The target is a carrier domain-containing protein, or possibly one domain of it: MSTLSNAANDPIRDYIVQEFLAGEDAEDLTDDFDLIESTVVNSLGLVRLISWISDTYGIPVDDIPLEPAAYRTLADIRDFVGRAAPAVA

The starting design is a 68-residue minibinder: SPEKSSKELAKILEEHYEEVMEEVRKNKIPDKEEVIEEFREKIKKIVSEEEVKILIKLIKILLWFLFN

The predicted pose of the binder on its target:
Amino acid sequence: MSTLSNAANDPIRDYIVQEFLAGEDAEDLTDDFDLIESTVVNSLGLVRLISWISDTYGIPVDDIPLEPAAYRTLADIRDFVGRAAPAVA
Amino acid sequence: SPEKSSKELAKILEEHYEEVMEEVRKNKIPDKEEVIEEFREKIKKIVSEEEVKILIKLIKILLWFLFN
């Protein structure tokens, strides 16, 4: 794989495709796609996503935002993870 | 620090989620704080105090969807 700057090395997008889209990779799933309004991620789905983020990136759940709006899009999720992950600090 | 991973705690929430939703559906007045306290009483028997705090945080996210 010579093009790693695309979605090929994007664990958050990969998780959402696998867990919420039944493995169907959709070109419409852009970084600005509203995961919540579209119901791709529902309330229980958000709990699962947050838990996966916490375990995967070593972020204590206590440090994770309570507001679902922080997880509305892929861009939002990546911004939060990039700021909170211990490897960034 | 919690002994259970965040994934394990989320599974505990999922196991009790239907009980919480059943209480809401029975037309009990939906009071966020009352739902949270009922959930707390159930989970404090099976997880540590620190894990209770985490689970309360997670259920608040679920309730945000239901009441907003």
């Amino acid at each position: 794989m010579s093009t790693l700057s695309n979605a090929a090395n994007d664990p958050i997008r990969d998780y959402i495709v696998q867990e919420f889209l039944a493995g169907e990779d959709a070109e419409d799933l852009t970084d600005d796609f509203d995961l919540i309004e579209s119901t791709v991620v529902n309330s229980l789905g958000l709990v699962r996503l947050i838990s996966w983020i916490s375990d995967t990136y070593g972020i204590p759940v206590d440090d994770i935002p309570l507001e679902p709006a922080a997880y509305r899009t892929l861009a939002d999720i990546r911004d939060f993870v990039g700021r909170a992950a211990p490897a960034v600090a | 620090s919690p002994e259970k991973s965040s994934k394990e705690l989320a599974k505990i929430l999922e196991e009790h989620y239907e009980e919480v939703m059943e209480e809401v559906r029975k037309n009990k007045i939906p009071d966020k704080e009352e739902v949270i306290e009922e959930f707390r009483e159930k989970i404090k028997k099976i997880v540590s105090e620190e894990e209770v705090k985490i689970l309360i945080k997670l259920i608040k996210i679920l309730l945000w969807f239901l009441f907003n």

The site is mostly helical. Target residues L44, L46, V47, I50, V61, L66 and P68 offer a nonpolar surface, alongside the polar R48, S51, S54, D55 and D62. The binder's third helix covers much of the nonpolar part with I54, L58, I61, L62, W64 and F65. Its first helix adds L13 and Y17 and makes polar contacts through S6, K7 and E14. All structures and outcomes here are computed predictions, and none has been measured.

Trial 1 combines S6R and F65Y. Modelled with the target, the variant seems to bind about as well as the start. Arginine keeps the serine's hydrogen bonds and reaches the backbone of target I59, while tyrosine adds a hydrogen bond to the backbone of target V41. The extra contacts bring no evident benefit, and the start remains the working design.

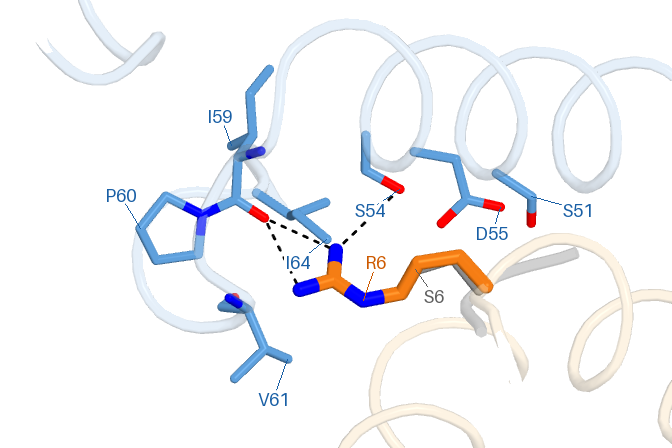
S6R near target S51, S54, D55 and I59, with the old side chain gray, the new one orange and target residues blue. Each close-up shows one of several predicted models, with close polar atoms joined by dashes; some don't hold up in repeat predictions, and the text doesn't count them.

Trial 2 makes E14R and Y17M, and the variant is predicted to perform far worse than the working design. In the first helix, E14 forms a salt bridge with target R48 and Y17 rests on target L44. The variant has no reliable placement. Repulsion between the arginines is a plausible cause, but losing the aromatic ring may also matter.

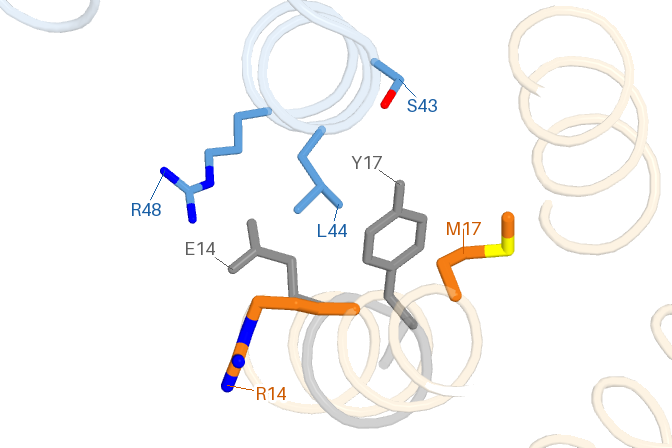
E14R and Y17M laid onto the earlier design's pose, near target S43, L44 and R48.

In trial 3, the binder carrying S6R and L58W is expected to fall far short of the working design. Binder L58 lies against target V47, and the variant's pose is too uncertain to show what replaces that contact. Since S6R is tolerated in trial 1, the likelier problem is a tryptophan too bulky for this spot.

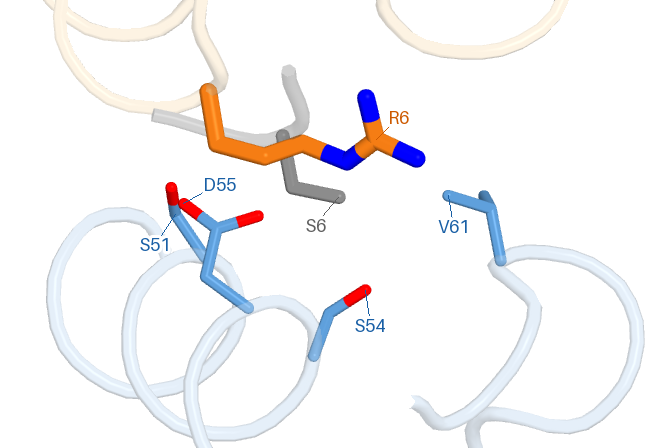
S6R beside target S51, S54, D55 and V61.

Trial 4 takes F65Y alone, and the modelled variant seems no different as a binder. The ring stays against target I36, S43 and P68, trades target L46 for N42, and again hydrogen bonds to the backbone of target V41. There appears to be room for a hydroxyl but little reward, so F65 stays.

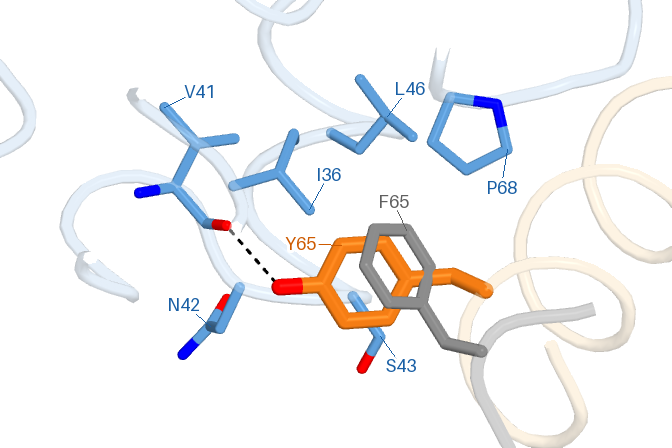
F65Y among target I36, V41, N42, S43, L46 and P68.

Trial 5, S5K, is predicted to perform worse than the working design. Binder S5 sits in the loop before the first helix and only grazes target D55. Lysine might seem a good partner for that acid, but the variant has no dependable pose, and the contacts leave the decline unexplained.

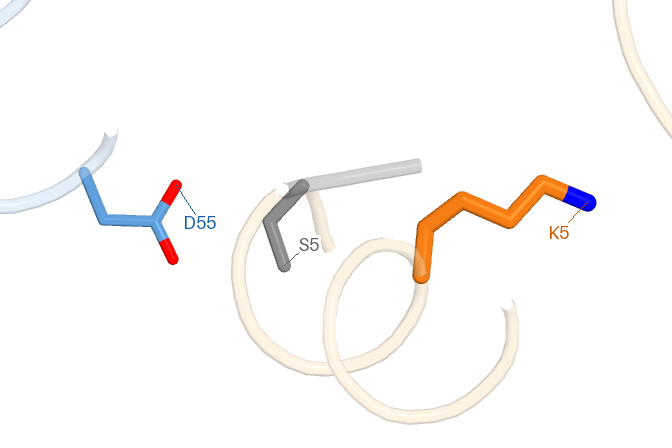
S5K laid onto the earlier design's pose, near target D55.

In trial 6, the binder carrying K7Q and K53R is predicted to outperform the working design by a wide margin. K7 holds target D55 only through its backbone. Glutamine keeps that bond, adds one from its side chain, and settles against target S51 and W52. In the third helix, K53 has no steady partner, whereas arginine forms a salt bridge with target D62, perhaps through its longer reach. Either substitution could account for the gain, and both enter the working design.

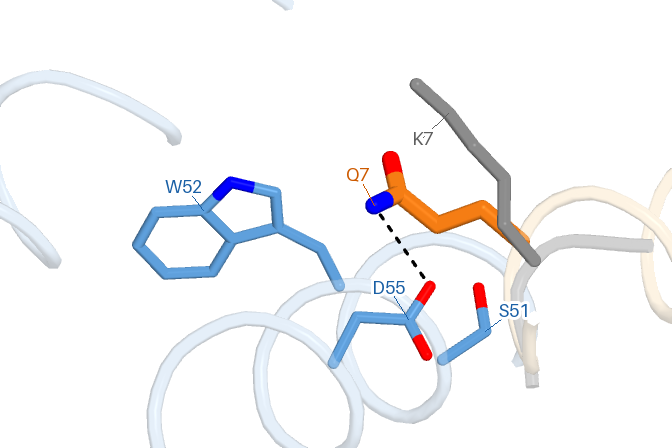
K7Q beside target S51, W52 and D55.

Trial 7 pairs E14Y with L62N, and the modelled variant looks a far weaker binder. Tyrosine touches target L44 but gives up the salt bridge to target R48. Asparagine replaces the leucine's packing on target L44 and V47 with hydrogen bonds to target S43 and the L44 backbone. These may not repay the cost of putting a polar amide on a nonpolar surface, though this trial cannot separate the substitutions.

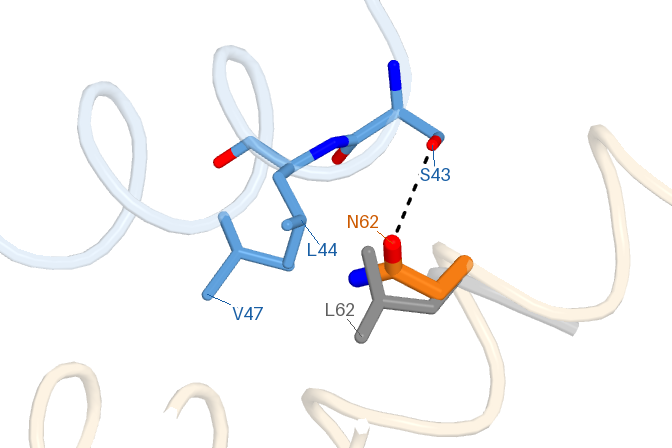
L62N beside target S43, L44 and V47.

Trial 8, E14V, is computed to perform on par with the working design and is not kept. Valine loses the salt bridge to target R48 and only brushes target L44. The bridge therefore seems dispensable, which points to L62N, or to the tyrosine's bulk, as the trouble in trial 7.

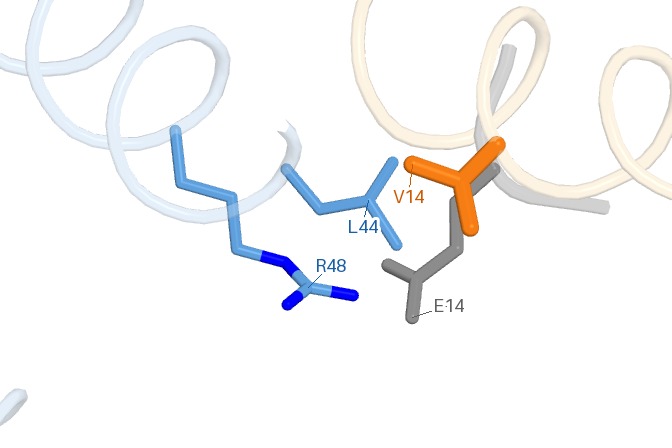
E14V near target L44 and R48.

In trial 9, the binder carrying S6E is predicted to underperform the working design. The serine hydroxyl hydrogen bonds to target S54 and D55. Glutamate touches more surface, reaching target V61, but retains only the backbone bond to D55. Losing the hydroxyl's bonds and setting one acid beside another probably both hurt.

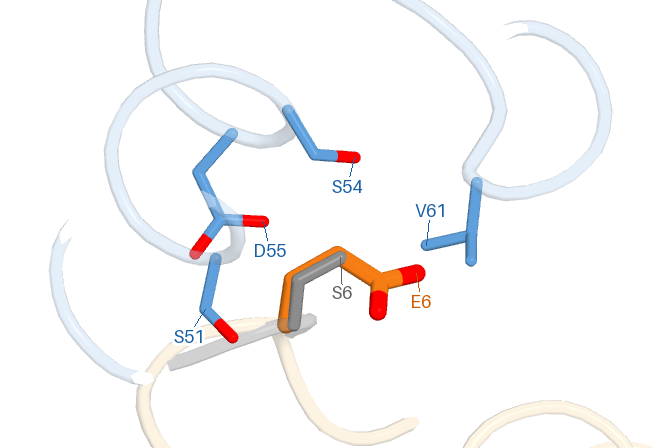
S6E beside target S51, S54, D55 and V61.

Trial 10 combines S5K and A10T, and the modelled variant appears to bind more weakly. Both original residues make only glancing contact. Lysine now lies against target D55, while threonine, in the first helix, meets target V47 and R48 and hydrogen bonds to target S51. These added contacts do not explain the decline, although S5K also fares worse alone.

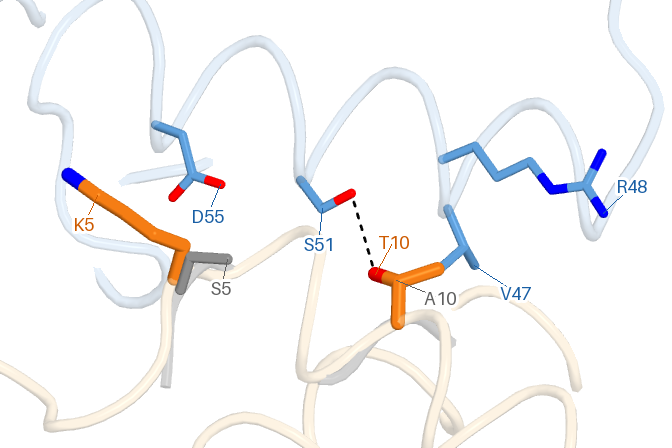
A10T and S5K near target V47, R48, S51 and D55.

Trial 11, with E14K and R53K, is predicted to perform far worse than the working design. The original residues form salt bridges with target R48 and D62 respectively, and the variant cannot be placed with confidence. As in trial 2, a positive charge facing R48 may be harmful where neutral valine is not, but undoing the arginine at binder position 53 could also contribute.

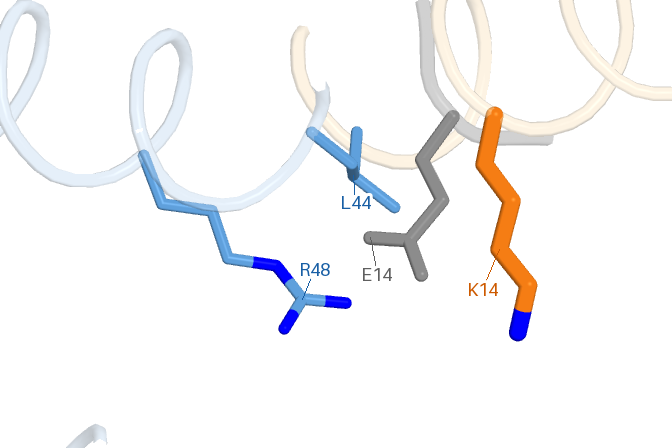
E14K laid onto the earlier design's pose, near target L44 and R48.

In trial 12, the binder carrying I61V far outperforms the working design in predicted binding. This third-helix residue nestles among target L46, V47, I50 and L66, and valine keeps all of those partners with one carbon fewer. The smaller side chain may let the helix seat more comfortably, though the contacts alone do not show why. I61V joins the working design.

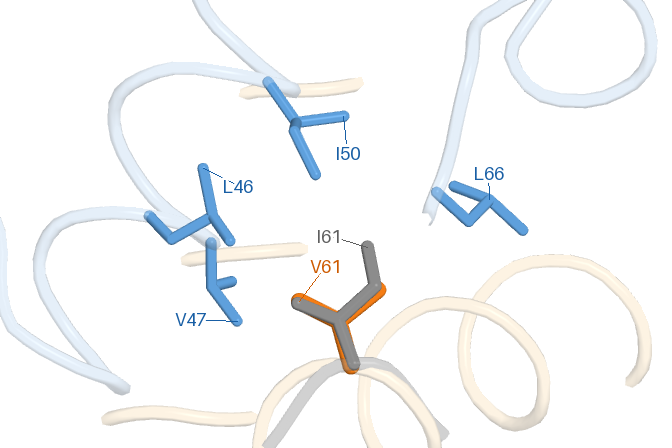
I61V among target L46, V47, I50 and L66.

Trial 13 makes V35A, and the modelled variant seems a weaker binder. This position in the binder's second helix has no steady target contact before or after. The hydrogen bond that binder S5 makes to target D55 in the working design is lost, so the effect may be indirect, through the binder's own packing.

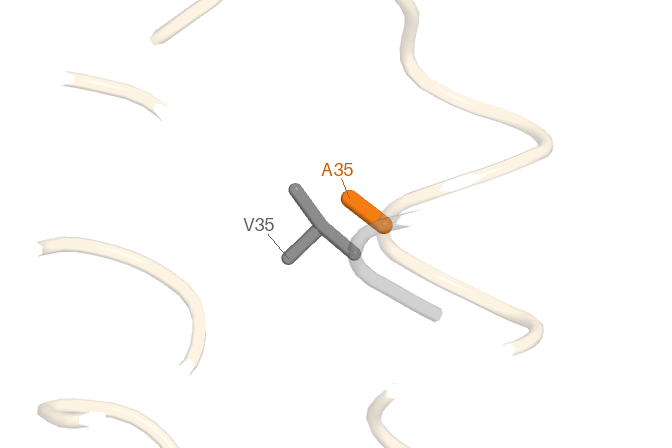
V35A, with no target residue close enough to be drawn.

Trial 14, L62F, is expected to perform far worse than the working design. Leucine and phenylalanine both rest on target S43 and L44, so the contacts offer no clear cause. Taken with trial 7, the result suggests that this position needs leucine's shape as well as its nonpolar character.

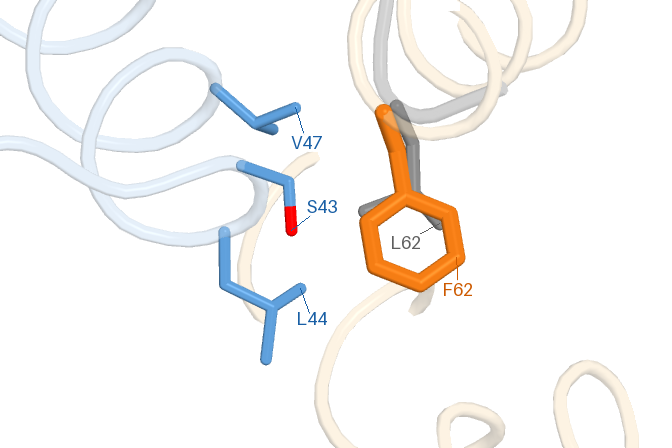
L62F beside target S43, L44 and V47.

In trial 15, the binder carrying K57A is predicted to trail the working design. The lysine, in the third helix, lays its hydrocarbon stem on target V61 and L66 and pairs its charge with target D62. Alanine scarcely reaches the nonpolar pair and cannot form the salt bridge, which plausibly explains the loss.

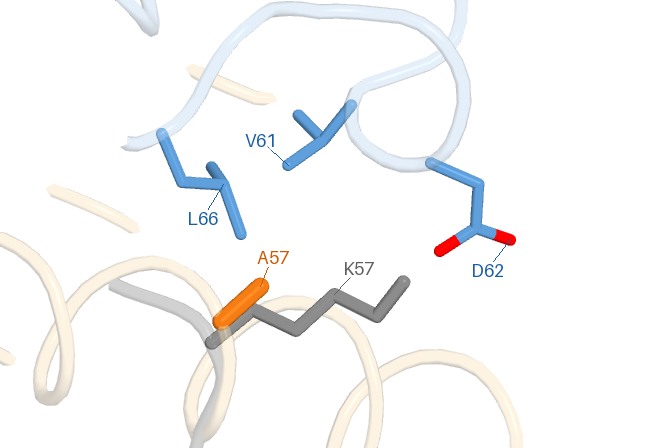
K57A near target V61, D62 and L66.

Trial 16 makes K57F, and the modelled variant appears a far weaker binder. The ring contacts target V61, I64, P65 and L66, but the salt bridge to target D62 is gone and the binder's V61 loses touch with target L66. Phenylalanine seems to remove a useful charge, as alanine does, while also disturbing the packing nearby.

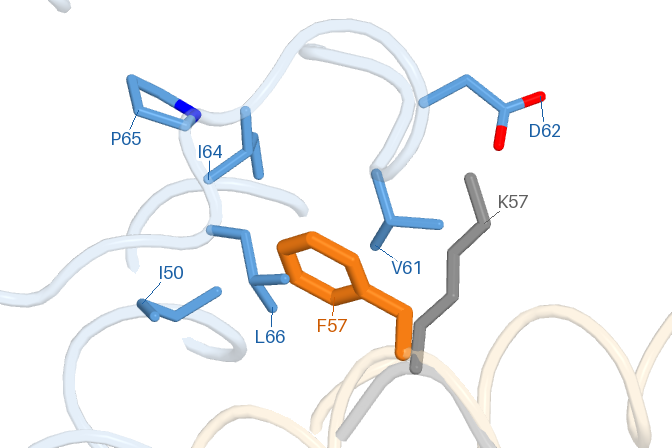
K57F among target I50, V61, D62, I64, P65 and L66.

Trial 17, with S6E and Q7R, is computed to perform far worse than the working design. Arginine exchanges the glutamine's side-chain hydrogen bond to target D55 for a salt bridge. Glutamate loses the serine's hydrogen bonds and brings a like charge close to that same aspartate. S6E is already unfavorable in trial 9, and the new bridge does not rescue it. The effect of Q7R alone is unknown.

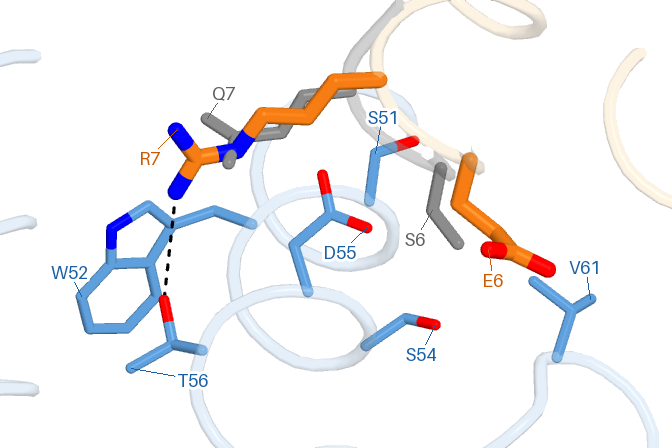
S6E and Q7R near target S51, W52, S54, D55 and V61.

In trial 18, the binder carrying I54A is predicted to fall far below the working design. Alanine still touches target V61 and binder K57 gains contacts with target D62, while binder S5 loses its bond to target D55. A methyl group probably covers this nonpolar patch much less well than isoleucine does.

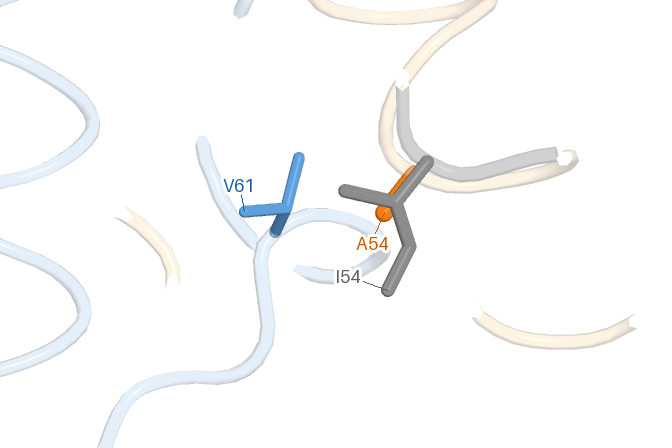
I54A beside target V61.

Trial 19 pairs S6Y with L62F, and the modelled variant looks far weaker as a binder. Tyrosine reaches target P60 and V61, hydrogen bonding to the latter's backbone, but loses the serine's side-chain bonds to target S54 and D55. Phenylalanine stays on target S43 and L44, and binder L13 comes away from target V47. L62F causes a large predicted loss alone, so the tyrosine's share cannot be judged.

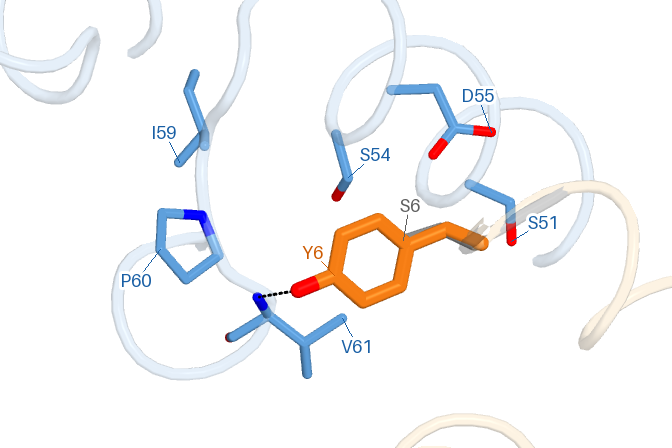
S6Y near target S51, S54, D55, I59, P60 and V61.

The best design overall comes from trial 12, carries K7Q, K53R and I61V, and is predicted to bind far better than the start, with a confidently modelled interface: SPEKSSQELAKILEEHYEEVMEEVRKNKIPDKEEVIEEFREKIKKIVSEEEVRILIKLIKVLLWFLFN

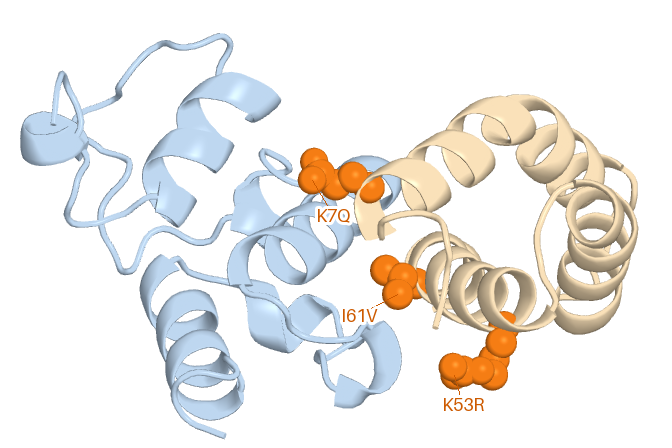
The whole final complex, with the target pale blue, the binder pale orange, and the K7Q, K53R and I61V side chains as orange spheres.

The predictions favor a binder whose third helix meets the nonpolar surface with carefully sized side chains. Valine is preferred to isoleucine at binder position 61, among target L46, V47, I50 and L66. Leucine suits position 62, on target S43 and L44, and isoleucine suits position 54, on target V61. Position 65 accepts phenylalanine or tyrosine. Binder L13, Y17 and W64 complete the packing, though none is tested alone.

Around that surface, the predictions favor partners for two target acids. Neutral hydrogen-bonding residues, binder S5, S6 and Q7, gather at target D55, while the positive R53 and K57 pair with target D62. Q7 and R53 are supported only as a pair. Binder position 14 can lose its salt bridge to target R48, but a positive charge there is suspect, as are tryptophan at 58 and asparagine at 62, all seen only in combinations. The clearest things to avoid in the binder are lysine at 5, glutamate at 6, phenylalanine at 57 or 62, and trimming 35, 54 or 57 to alanine.